The target is a Streptomyces CRISPR-associated protein (Cas_Csd1), possibly one domain of it: MTTTQPSPAHLCGQLYATLHTLRAIGKRDRQLANDSFLDRAKRHPGPQLREHLKKAGEHLLAARTRGPKHGQAADEVFRAIADFVPPNGRFPDYLDTKSQADFASGFHSQFGKYALTHDALFR

The starting design is a 66-residue minibinder: SALERFRRTRASIRASGLSPAEKFEAIRFALIAFLVNHPGDDVSDEEREEIVRIIKDFYAEMKAAQ

A model of the two together, with the target as the first chain:
């Protein structure tokens, strides 16, 4: 059972990709995918995810203001946030090296899916 | 408590005249507010798990009603 479910770290990586994509669609801001931002988030996902969650509504509204295609994509991405909240409702405050790799895997896997669907909207 | 406030919020959303899409959006904002405002031990593990379960049930409820 446990081996078939994503780790909390992997889920955090997926959520970080979701928040990055929402910000990119809304604001054309791709900073969250920069190495320094990604490194900080994978080491301290709790504080970083909460900081970016605070801005999710702003990014959704900004995307809607850009036009219907941006708004529709952002609505879809915003709805996905709940899918990547760990079942215990907690984000780890700190990740060890192995768990940081799980975070990175979750990030790149999930961002890859968003890129396939929405690439033209955040370039 | 955080759980009681969350349950009241869900009840208000359910009783509203909002469309299903608007209700999904509203419950996600409530989840975000919970995660941001209650990061620590002020909410028990049991309460956190219940909030996550409530959201999943609400989503399933809204899909079944479409």
């Amino acid at each position: 059972m446990t081996t078939t479910q994503p780790s909390p770290a992997h889920l955090c990586g997926q959520l970080y990709a979701t928040l990055h994509t929402l910000r990119a669609i809304g604001k054309r801001d791709r900073q969250l995918a920069n190495d320094s931002f990604l490194d900080r988030a994978k080491r301290h996902p709790g504080p970083q995810l909460r900081e970016h969650l605070k801005k999710a509504g702003e990014h959704l509204l900004a995307a809607r203001t850009r036009g219907p295609k941006h708004g529709q994509a952002a609505d879809e991405v915003f709805r996905a946030i709940a899918d990547f909240v760990p079942p215990n409702g907690r984000f780890p405050d700190y990740l060890d090296t192995k768990s940081q790799a799980d975070f990175a895997s979750g990030f790149h896997s999930q961002f890859g899916k968003y890129a396939l669907t929405h690439d033209a909207l955040f370039r | 408590s955080a759980l009681e406030r969350f349950r009241r919020t869900r009840a208000s959303i359910r009783a509203s005249g909002l469309s299903p899409a608007e209700k999904f959006e509203a419950i996600r904002f409530a989840l975000i507010a919970f995660l941001v405002n209650h990061p620590g031990d002020d909410v028990s593990d049991e309460e956190r798990e219940e909030i996550v379960r409530i959201i999943k049930d609400f989503y399933a409820e809204m899909k079944a009603a479409q």

The target site combines a helical surface, where Leu53 and Phe78 lie among several arginines, with a loop running from Val85 to Phe91. The binder meets it with helices 2 and 3 and their connecting loop. All structures and outcomes here are computed rather than measured, so read every binding effect as a prediction. Each candidate edits the baseline, the best binder so far.

## Candidate 1

Gly40, in the binder's loop, grazes target Arg90. How does the binder compare with the baseline after p.Gly40Tyr?

It is predicted to bind far worse, and the edit is dropped. No reliable pose emerges, so contacts cannot explain the loss; the loop may need glycine's flexibility.

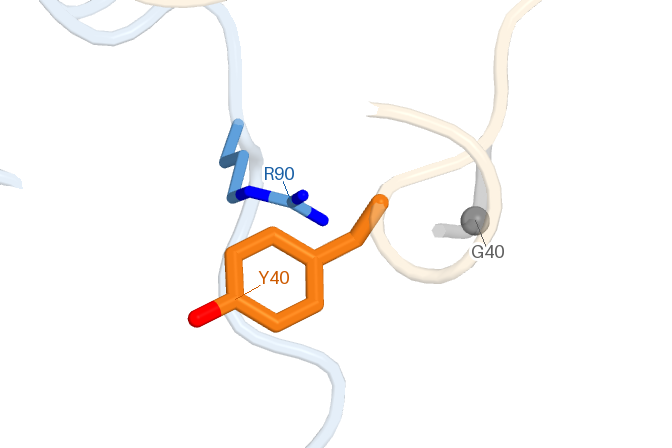
The p.Gly40Tyr variant is laid onto the earlier pose, with the old residue gray, the new one orange and target Arg90 blue. These views use one predicted model apiece and draw its polar contacts as dashes; the description keeps to bonds found in a majority of the models.

## Candidate 2

Binder Phe24 in helix 2 has no steady target contact, while Glu49 in helix 3 rests on target Asn88. Would a colleague be right that p.Phe24Gly with p.Glu49Thr weakens binding?

No, predicted binding is far stronger, and this becomes the baseline. Thr49 only skims target Pro87 and Asn88, but binder Lys56 now hydrogen-bonds to the target's Val85 backbone, and binder Tyr59 engages target Ala82 and Asp83. Helix 3 may sit better, though neither edit can be credited alone.

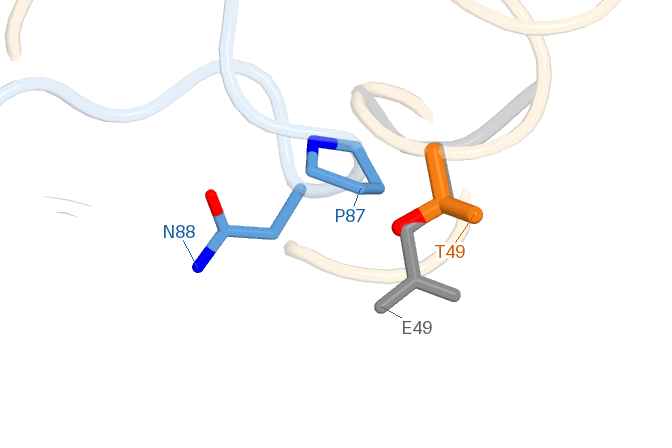
The edit p.Glu49Thr appears with target Pro87 and Asn88.

## Candidate 3

Binder Ile55, in helix 3, makes no lasting contact with the target. What's the verdict on p.Ile55Ala?

Favorable: predicted binding improves, and the edit is kept. Ala55 has no steady contact either, but binder Val52 gains target Val85 as binder Leu35 leaves target Leu53. The benefit is probably indirect, perhaps through the way the helices settle.

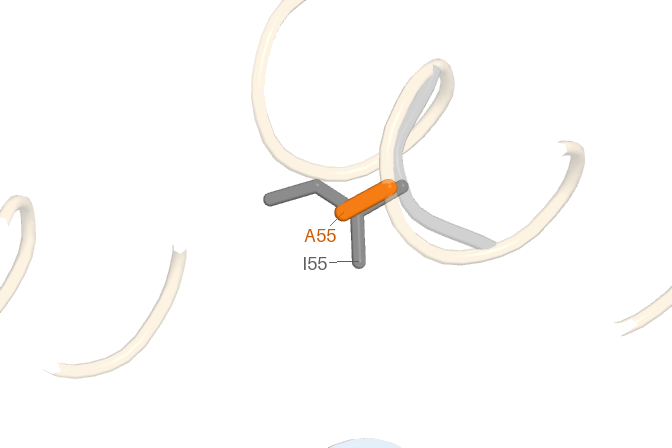
The edit p.Ile55Ala has no target residue near enough to draw.

## Candidate 4

Pro39 in the binder's loop lies against target Arg50. Should p.Pro39Glu count as a gain-of-binding edit?

No, the predicted effect is neutral, and the baseline stays. Glu39 keeps the packing and adds a salt bridge to Arg50, while binder Asp41 loses its bridge to target Arg90. An extra ion pair may bring little where water competes for the charges.

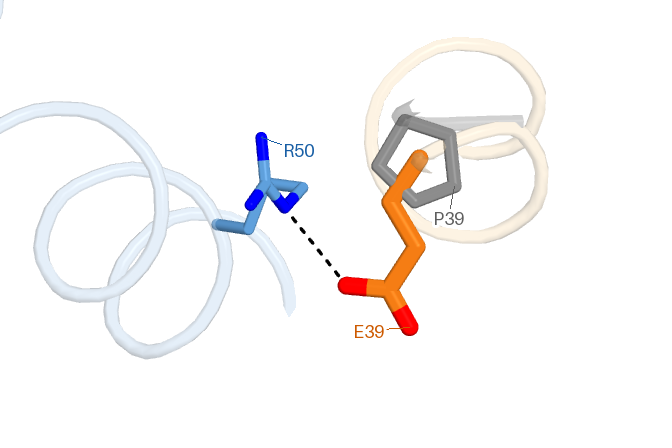
The edit p.Pro39Glu appears with target Arg50.

## Candidate 5

In binder helix 2, Arg28 lies on target Phe78 and Arg79 and hydrogen-bonds to the latter's backbone; Ile32 contacts target Leu53, Phe78 and Ile81. Do p.Arg28Trp and p.Ile32Phe weaken or strengthen the grip?

They weaken it in the model and are dropped. Phe32 keeps the same partners, but Trp28 meets target Phe78 and Ala82 without the backbone bond, and binder Tyr59 loses target Ala82 and Asp83. Aromatic bulk apparently fails to replace those interactions.

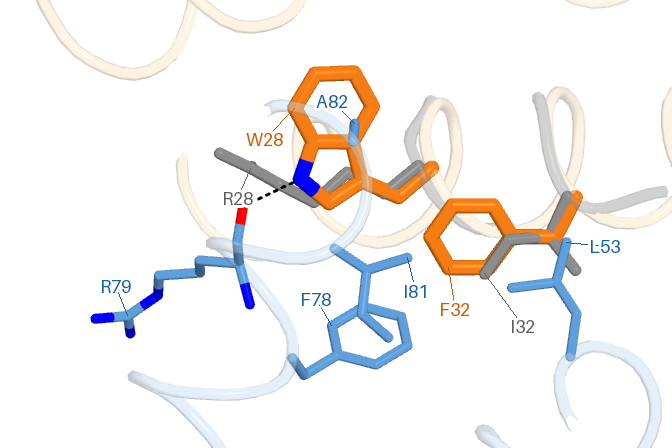
The edits p.Arg28Trp and p.Ile32Phe appear with target Leu53, Phe78, Arg79, Ile81 and Ala82.

## Candidate 6

Binder Pro39 touches target Arg50, while Arg48 in helix 3 bonds to the target's Gly89 backbone and leans on its Arg90. Are p.Pro39Tyr and p.Arg48Ile a help, a hindrance or neither?

A predicted hindrance, so the baseline holds. Tyr39 contacts target Arg50 and Phe91 and bonds to the Gly89 backbone, which Ile48 merely lies against. The pose shifts and binder Glu25 loses its salt bridge to target Arg64, which may contribute.

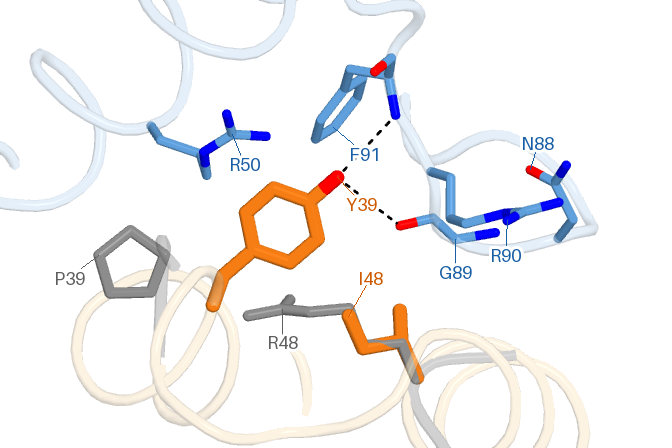
The edits p.Pro39Tyr and p.Arg48Ile appear near target Arg50, Gly89, Arg90 and Phe91, with the old binder laid onto the new pose.

## Candidate 7

Binder Val36 in helix 2 covers target Leu53 and Lys54, and Pro39 meets target Arg50. How does binding compare after p.Val36Tyr and p.Pro39Tyr?

It is predicted to be far worse, and neither is kept. Tyr36 retains its partners and Tyr39 adds hydrogen bonds to target Arg50 and Phe91. However, binder Glu25 loses target Arg64 and binder Arg28 leaves target Phe78, suggesting that the rings displace helix 2.

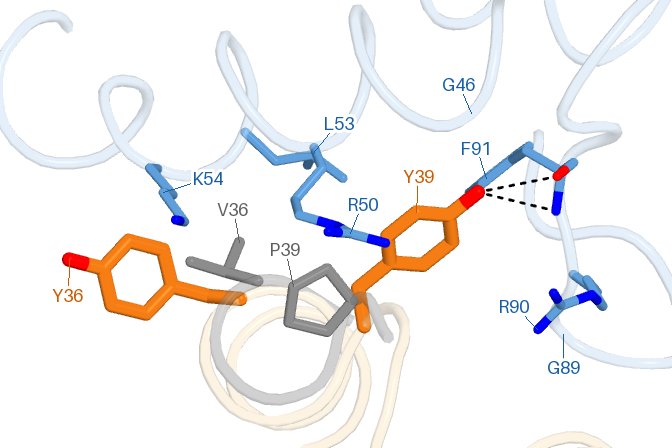
The edits p.Val36Tyr and p.Pro39Tyr appear near target Arg50, Leu53, Lys54 and Phe91, with the old binder laid onto the new pose.

## Candidate 8

In binder helix 2, Glu25 pairs with target Arg64 but sits near the like-charged target Asp75; Phe29 contacts target Gly57, Leu60 and Phe78. Is it true that p.Glu25Asp with p.Phe29Leu binds more poorly?

No, it is predicted to bind more strongly and becomes the baseline. Asp25 bridges target Arg64 and Arg79, and both new residues touch Phe78. The shorter acid may fit the arginines better while avoiding Asp75, although the edits are not tested separately.

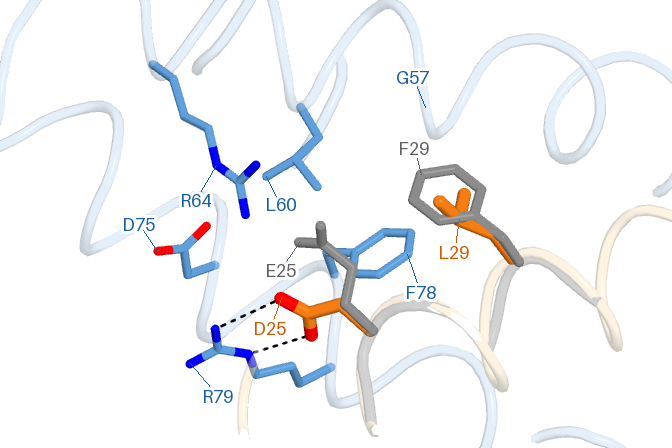
The edits p.Glu25Asp and p.Phe29Leu appear with target Gly57, Leu60, Arg64, Asp75, Phe78 and Arg79.

## Candidate 9

In binder helix 3, Asp45 forms a salt bridge with target Arg90, and Thr49 brushes target Pro87 and Asn88. What's the verdict on p.Asp45Gln with p.Thr49Leu?

Neutral: computed binding is about the same, and the baseline remains. Gln45 hydrogen-bonds to Arg90 and Leu49 rests on Asn88, which may together offset the lost bridge.

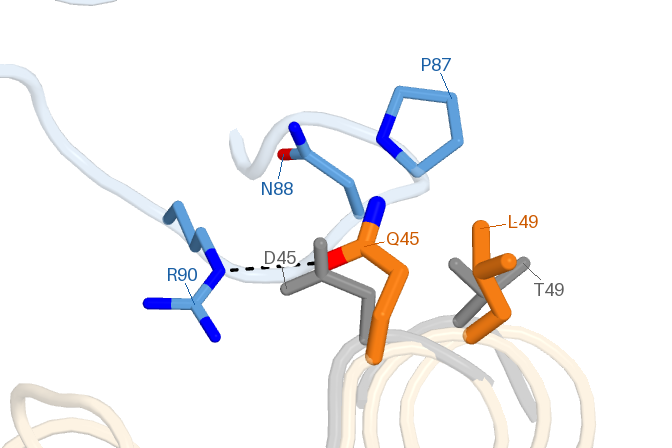
The edits p.Asp45Gln and p.Thr49Leu appear with target Pro87, Asn88 and Arg90.

## Candidate 10

Binder Leu31 in helix 2 lightly touches target Ala82 and Val85, as Gly40 does target Arg90. Do p.Leu31Tyr and p.Gly40Tyr make a gain-of-binding variant?

No, it loses predicted binding and is set aside. Tyr31 presses on Val85, while Tyr40 scarcely reaches Arg90. Binder Val52 loses target Val85 and Pro87, and binder Arg48 trades its backbone bond from target Gly89 to Asn88, so the added bulk may unsettle helix 3.

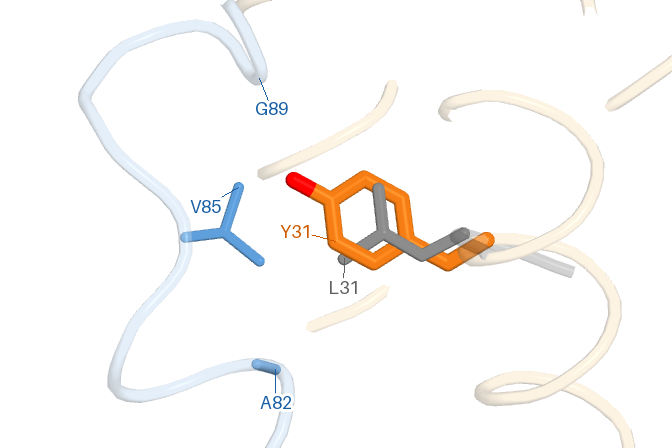
The edit p.Leu31Tyr appears with target Ala82, Val85 and Gly89.

## Candidate 11

Asp41 in the binder's loop forms a salt bridge with target Arg90. Does p.Asp41Thr loosen or tighten the grip?

Neither, in the model, so the baseline stands. Thr41 hardly reaches Arg90, but the backbone of binder Gly40 now bonds to it, possibly compensating.

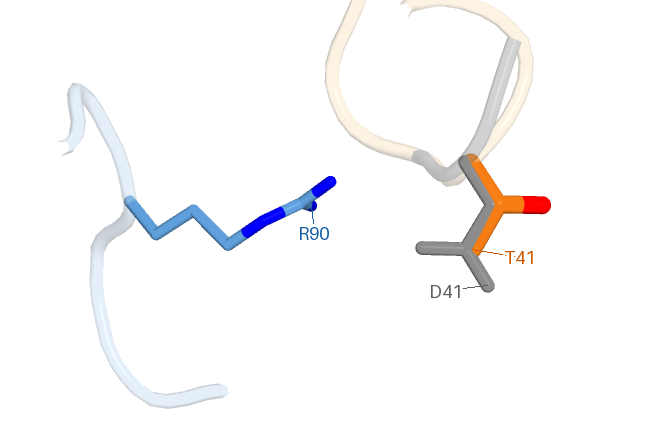
The edit p.Asp41Thr appears with target Arg90.

## Candidate 12

Binder Ile32 nestles among target Leu53, Phe78 and Ile81, while Thr49 skims target Pro87 and Asn88. Do p.Ile32Val and p.Thr49Asn help, hinder or do neither?

They hinder predicted binding and are dropped. Asn49 gains a bond to the Asn88 backbone, but Val32 reaches only Leu53. Lost hydrophobic packing is a plausible cause, though the pairing leaves this uncertain.

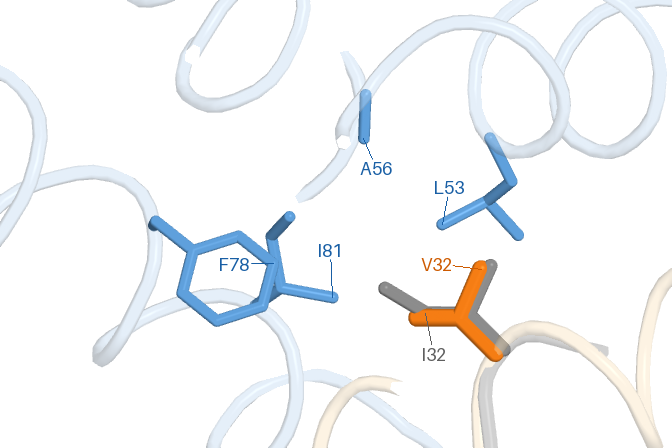
The edit p.Ile32Val appears with target Leu53, Ala56, Phe78 and Ile81.

## Candidate 13

Binder Arg28 holds target Phe78 and Arg79, and Asp45 pairs with target Arg90. How does p.Arg28Ala with p.Asp45Ala compare with the baseline?

It is predicted to bind worse and is not kept. Ala28 retains only Phe78, Ala45 has no steady partner, and binder Tyr59 loses its bonds to target Asp83. The missing polar interactions probably matter, though blame cannot be divided between the edits.

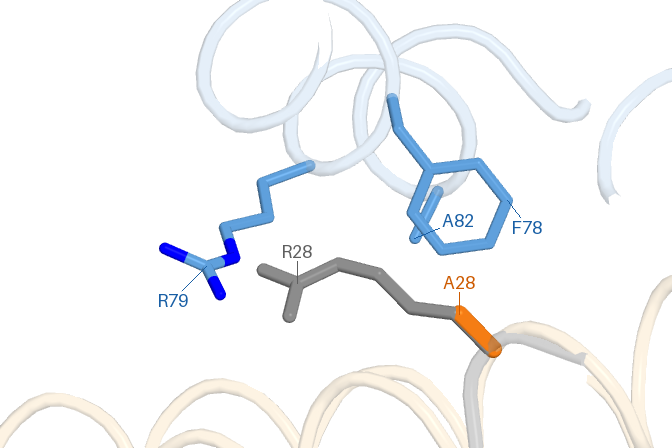
The edit p.Arg28Ala appears with target Phe78, Arg79 and Ala82.

## Candidate 14

Binder Arg48 bonds to the target's Gly89 backbone but lies against another positive charge, target Arg90. Would a colleague be right to expect poorer binding from p.Arg48Leu?

Yes, predicted binding is far poorer, and the baseline stays. Leu48 contacts target Asn88, Gly89 and Arg90, but its side chain cannot hydrogen-bond, and binder Asp25 loses target Arg64 and Phe78. Arginine's backbone bond may help position the whole binder, outweighing the repulsion.

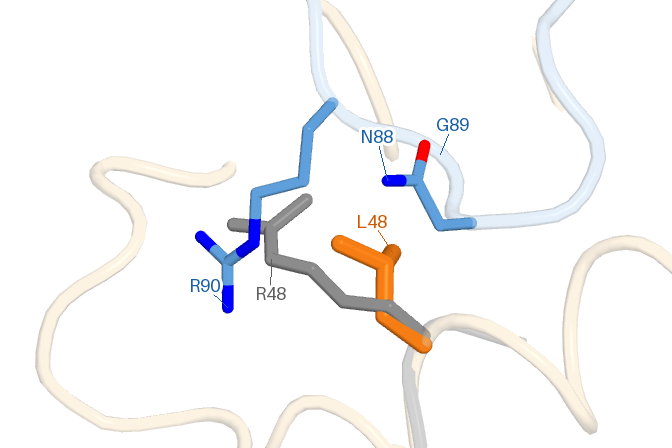
The edit p.Arg48Leu appears with target Asn88, Gly89 and Arg90.

## Candidate 15

The baseline still pairs its loop residue Asp41 with target Arg90. Should p.Asp41Gly be considered a gain in binding?

No, computed binding is about level, and the edit is not adopted. Gly41 has no steady contact, while binder Arg48 adds packing against target Asn88 and Gly89. As with threonine here, the salt bridge appears dispensable.

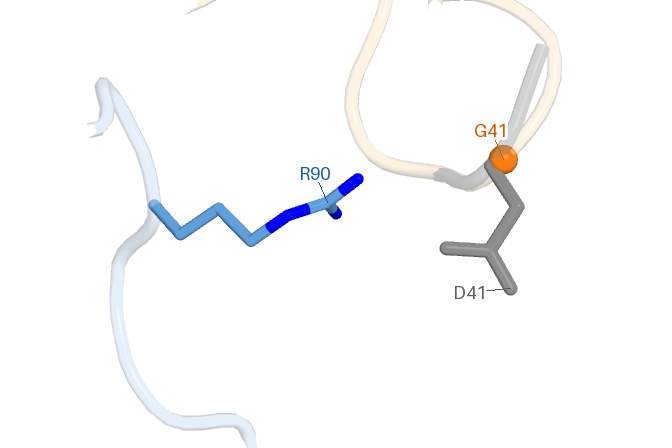
The edit p.Asp41Gly appears with target Arg90.

## Candidate 16

Binder Val52 in helix 3 sits against target Val85 and Pro87. What's the verdict on p.Val52Met?

Neutral in the prediction, leaving the baseline in place. Met52 touches target Val85 and Gly89, while binder Lys56 and Tyr59 lose bonds to the target's backbone. Retained hydrophobic packing and a new bond from the binder's Val43 backbone to target Arg90 may balance this.

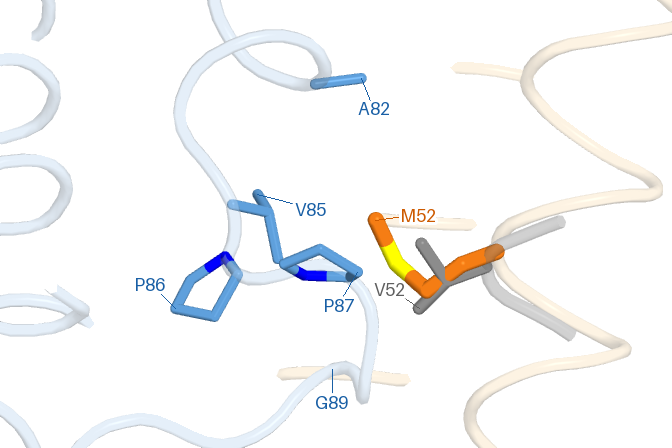
The edit p.Val52Met appears with target Ala82, Val85, Pro86, Pro87 and Gly89.

## Candidate 17

Binder Tyr59 in helix 3 rests on target Ala82 and hydrogen-bonds to both backbone and side chain of target Asp83. Does p.Tyr59His weaken or strengthen the hold?

It greatly weakens the predicted hold and is dropped. His59 only grazes target Arg79 and Asp83, and binder Asp25 and Arg28 lose their polar links to Arg79. Histidine is probably too short to stand in for tyrosine's hydroxyl.

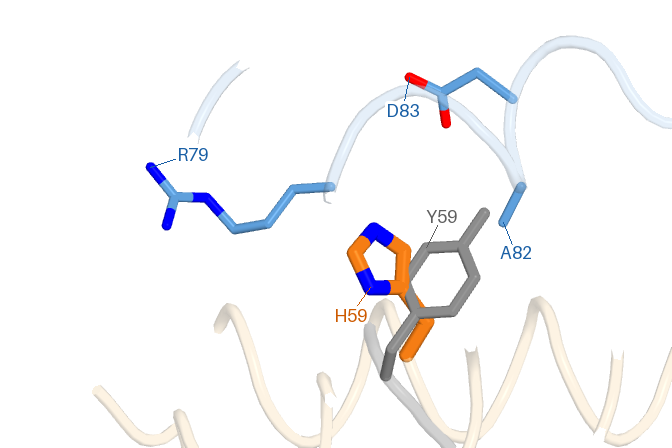
The edit p.Tyr59His appears with target Arg79, Ala82 and Asp83.

## Candidate 18

Binder Arg28 engages target Phe78 and Arg79, while Thr49 just reaches target Pro87 and Asn88. Are p.Arg28Thr and p.Thr49Glu a help, a hindrance or neither?

A hindrance to modeled binding, so neither is kept. Thr28 touches target Phe78 and Ile81, and Glu49 meets Asn88. As with tryptophan and alanine at 28, the Arg79 backbone bond disappears along with binder Tyr59's bonding to target Asp83, suggesting that arginine supports both.

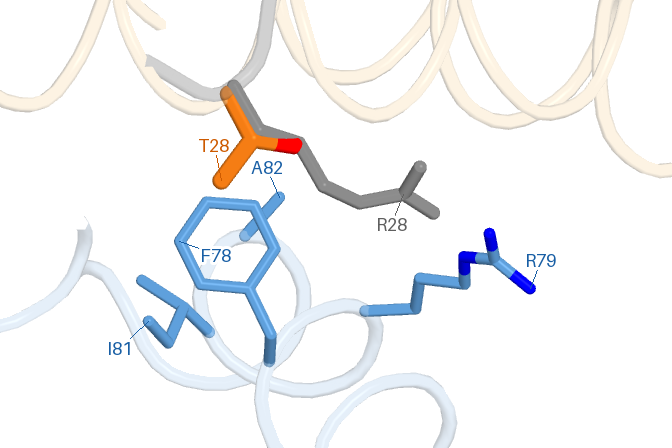
The edit p.Arg28Thr appears with target Phe78, Arg79, Ile81 and Ala82.

## Candidate 19

In binder helix 2, Arg28 bonds to the target's Arg79 backbone, and Leu35 contacts target Val85, Gly89 and Phe91. How does binding compare following p.Arg28Asp and p.Leu35Ala?

It is predicted to be far worse, and the baseline is retained. There is no dependable pose to inspect, but removing a polar anchor and a hydrophobic one together may be too costly.

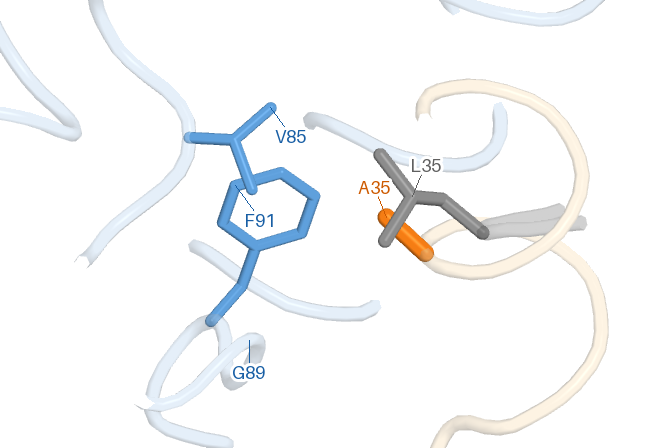
The edit p.Leu35Ala appears with target Val85, Gly89 and Phe91.

## What the predictions favor

Candidate 8 is the best overall, with a confidently modeled interface and far better predicted binding than the start. It carries p.Phe24Gly, p.Glu25Asp, p.Phe29Leu, p.Glu49Thr and p.Ile55Ala.

Its sequence is: SALERFRRTRASIRASGLSPAEKGDAIRLALIAFLVNHPGDDVSDEERTEIVRIAKDFYAEMKAAQ

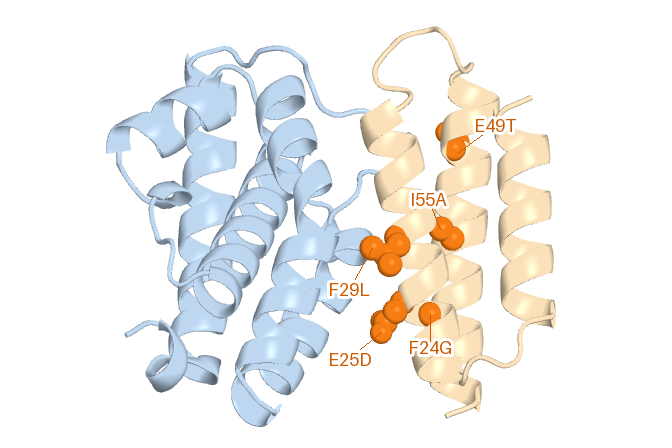
The final complex shows the target in pale blue and the binder in pale orange, with side chains that differ from the start as orange spheres.

The predictions favor an aliphatic face on binder helix 2: Leu29, Ile32 and Val36 over the target's Leu53, Phe78 and Ile81 patch, and Leu35 against target Val85 and Phe91. Binder position 52 extends this packing and accepts valine or methionine.

Around that face, they favor a short acid at binder position 25 for target Arg64 and Arg79, and long hydrogen-bond donors that reach the target's backbone. Binder Arg28, Arg48, Lys56 and Tyr59 bond to target Arg79, Gly89, Val85 and Asp83 respectively, with single edits giving the clearest support for Arg48 and Tyr59. Away from direct contact, alanine is preferred to isoleucine at binder position 55.

Salt bridges from binder positions 39 and 41 seem to matter little. The predictions disfavor replacing the anchoring arginines or tyrosine and, mostly on the evidence of paired edits, trimming binder positions 32 and 35 or crowding 31, 32, 36, 39 and 40 with aromatic rings.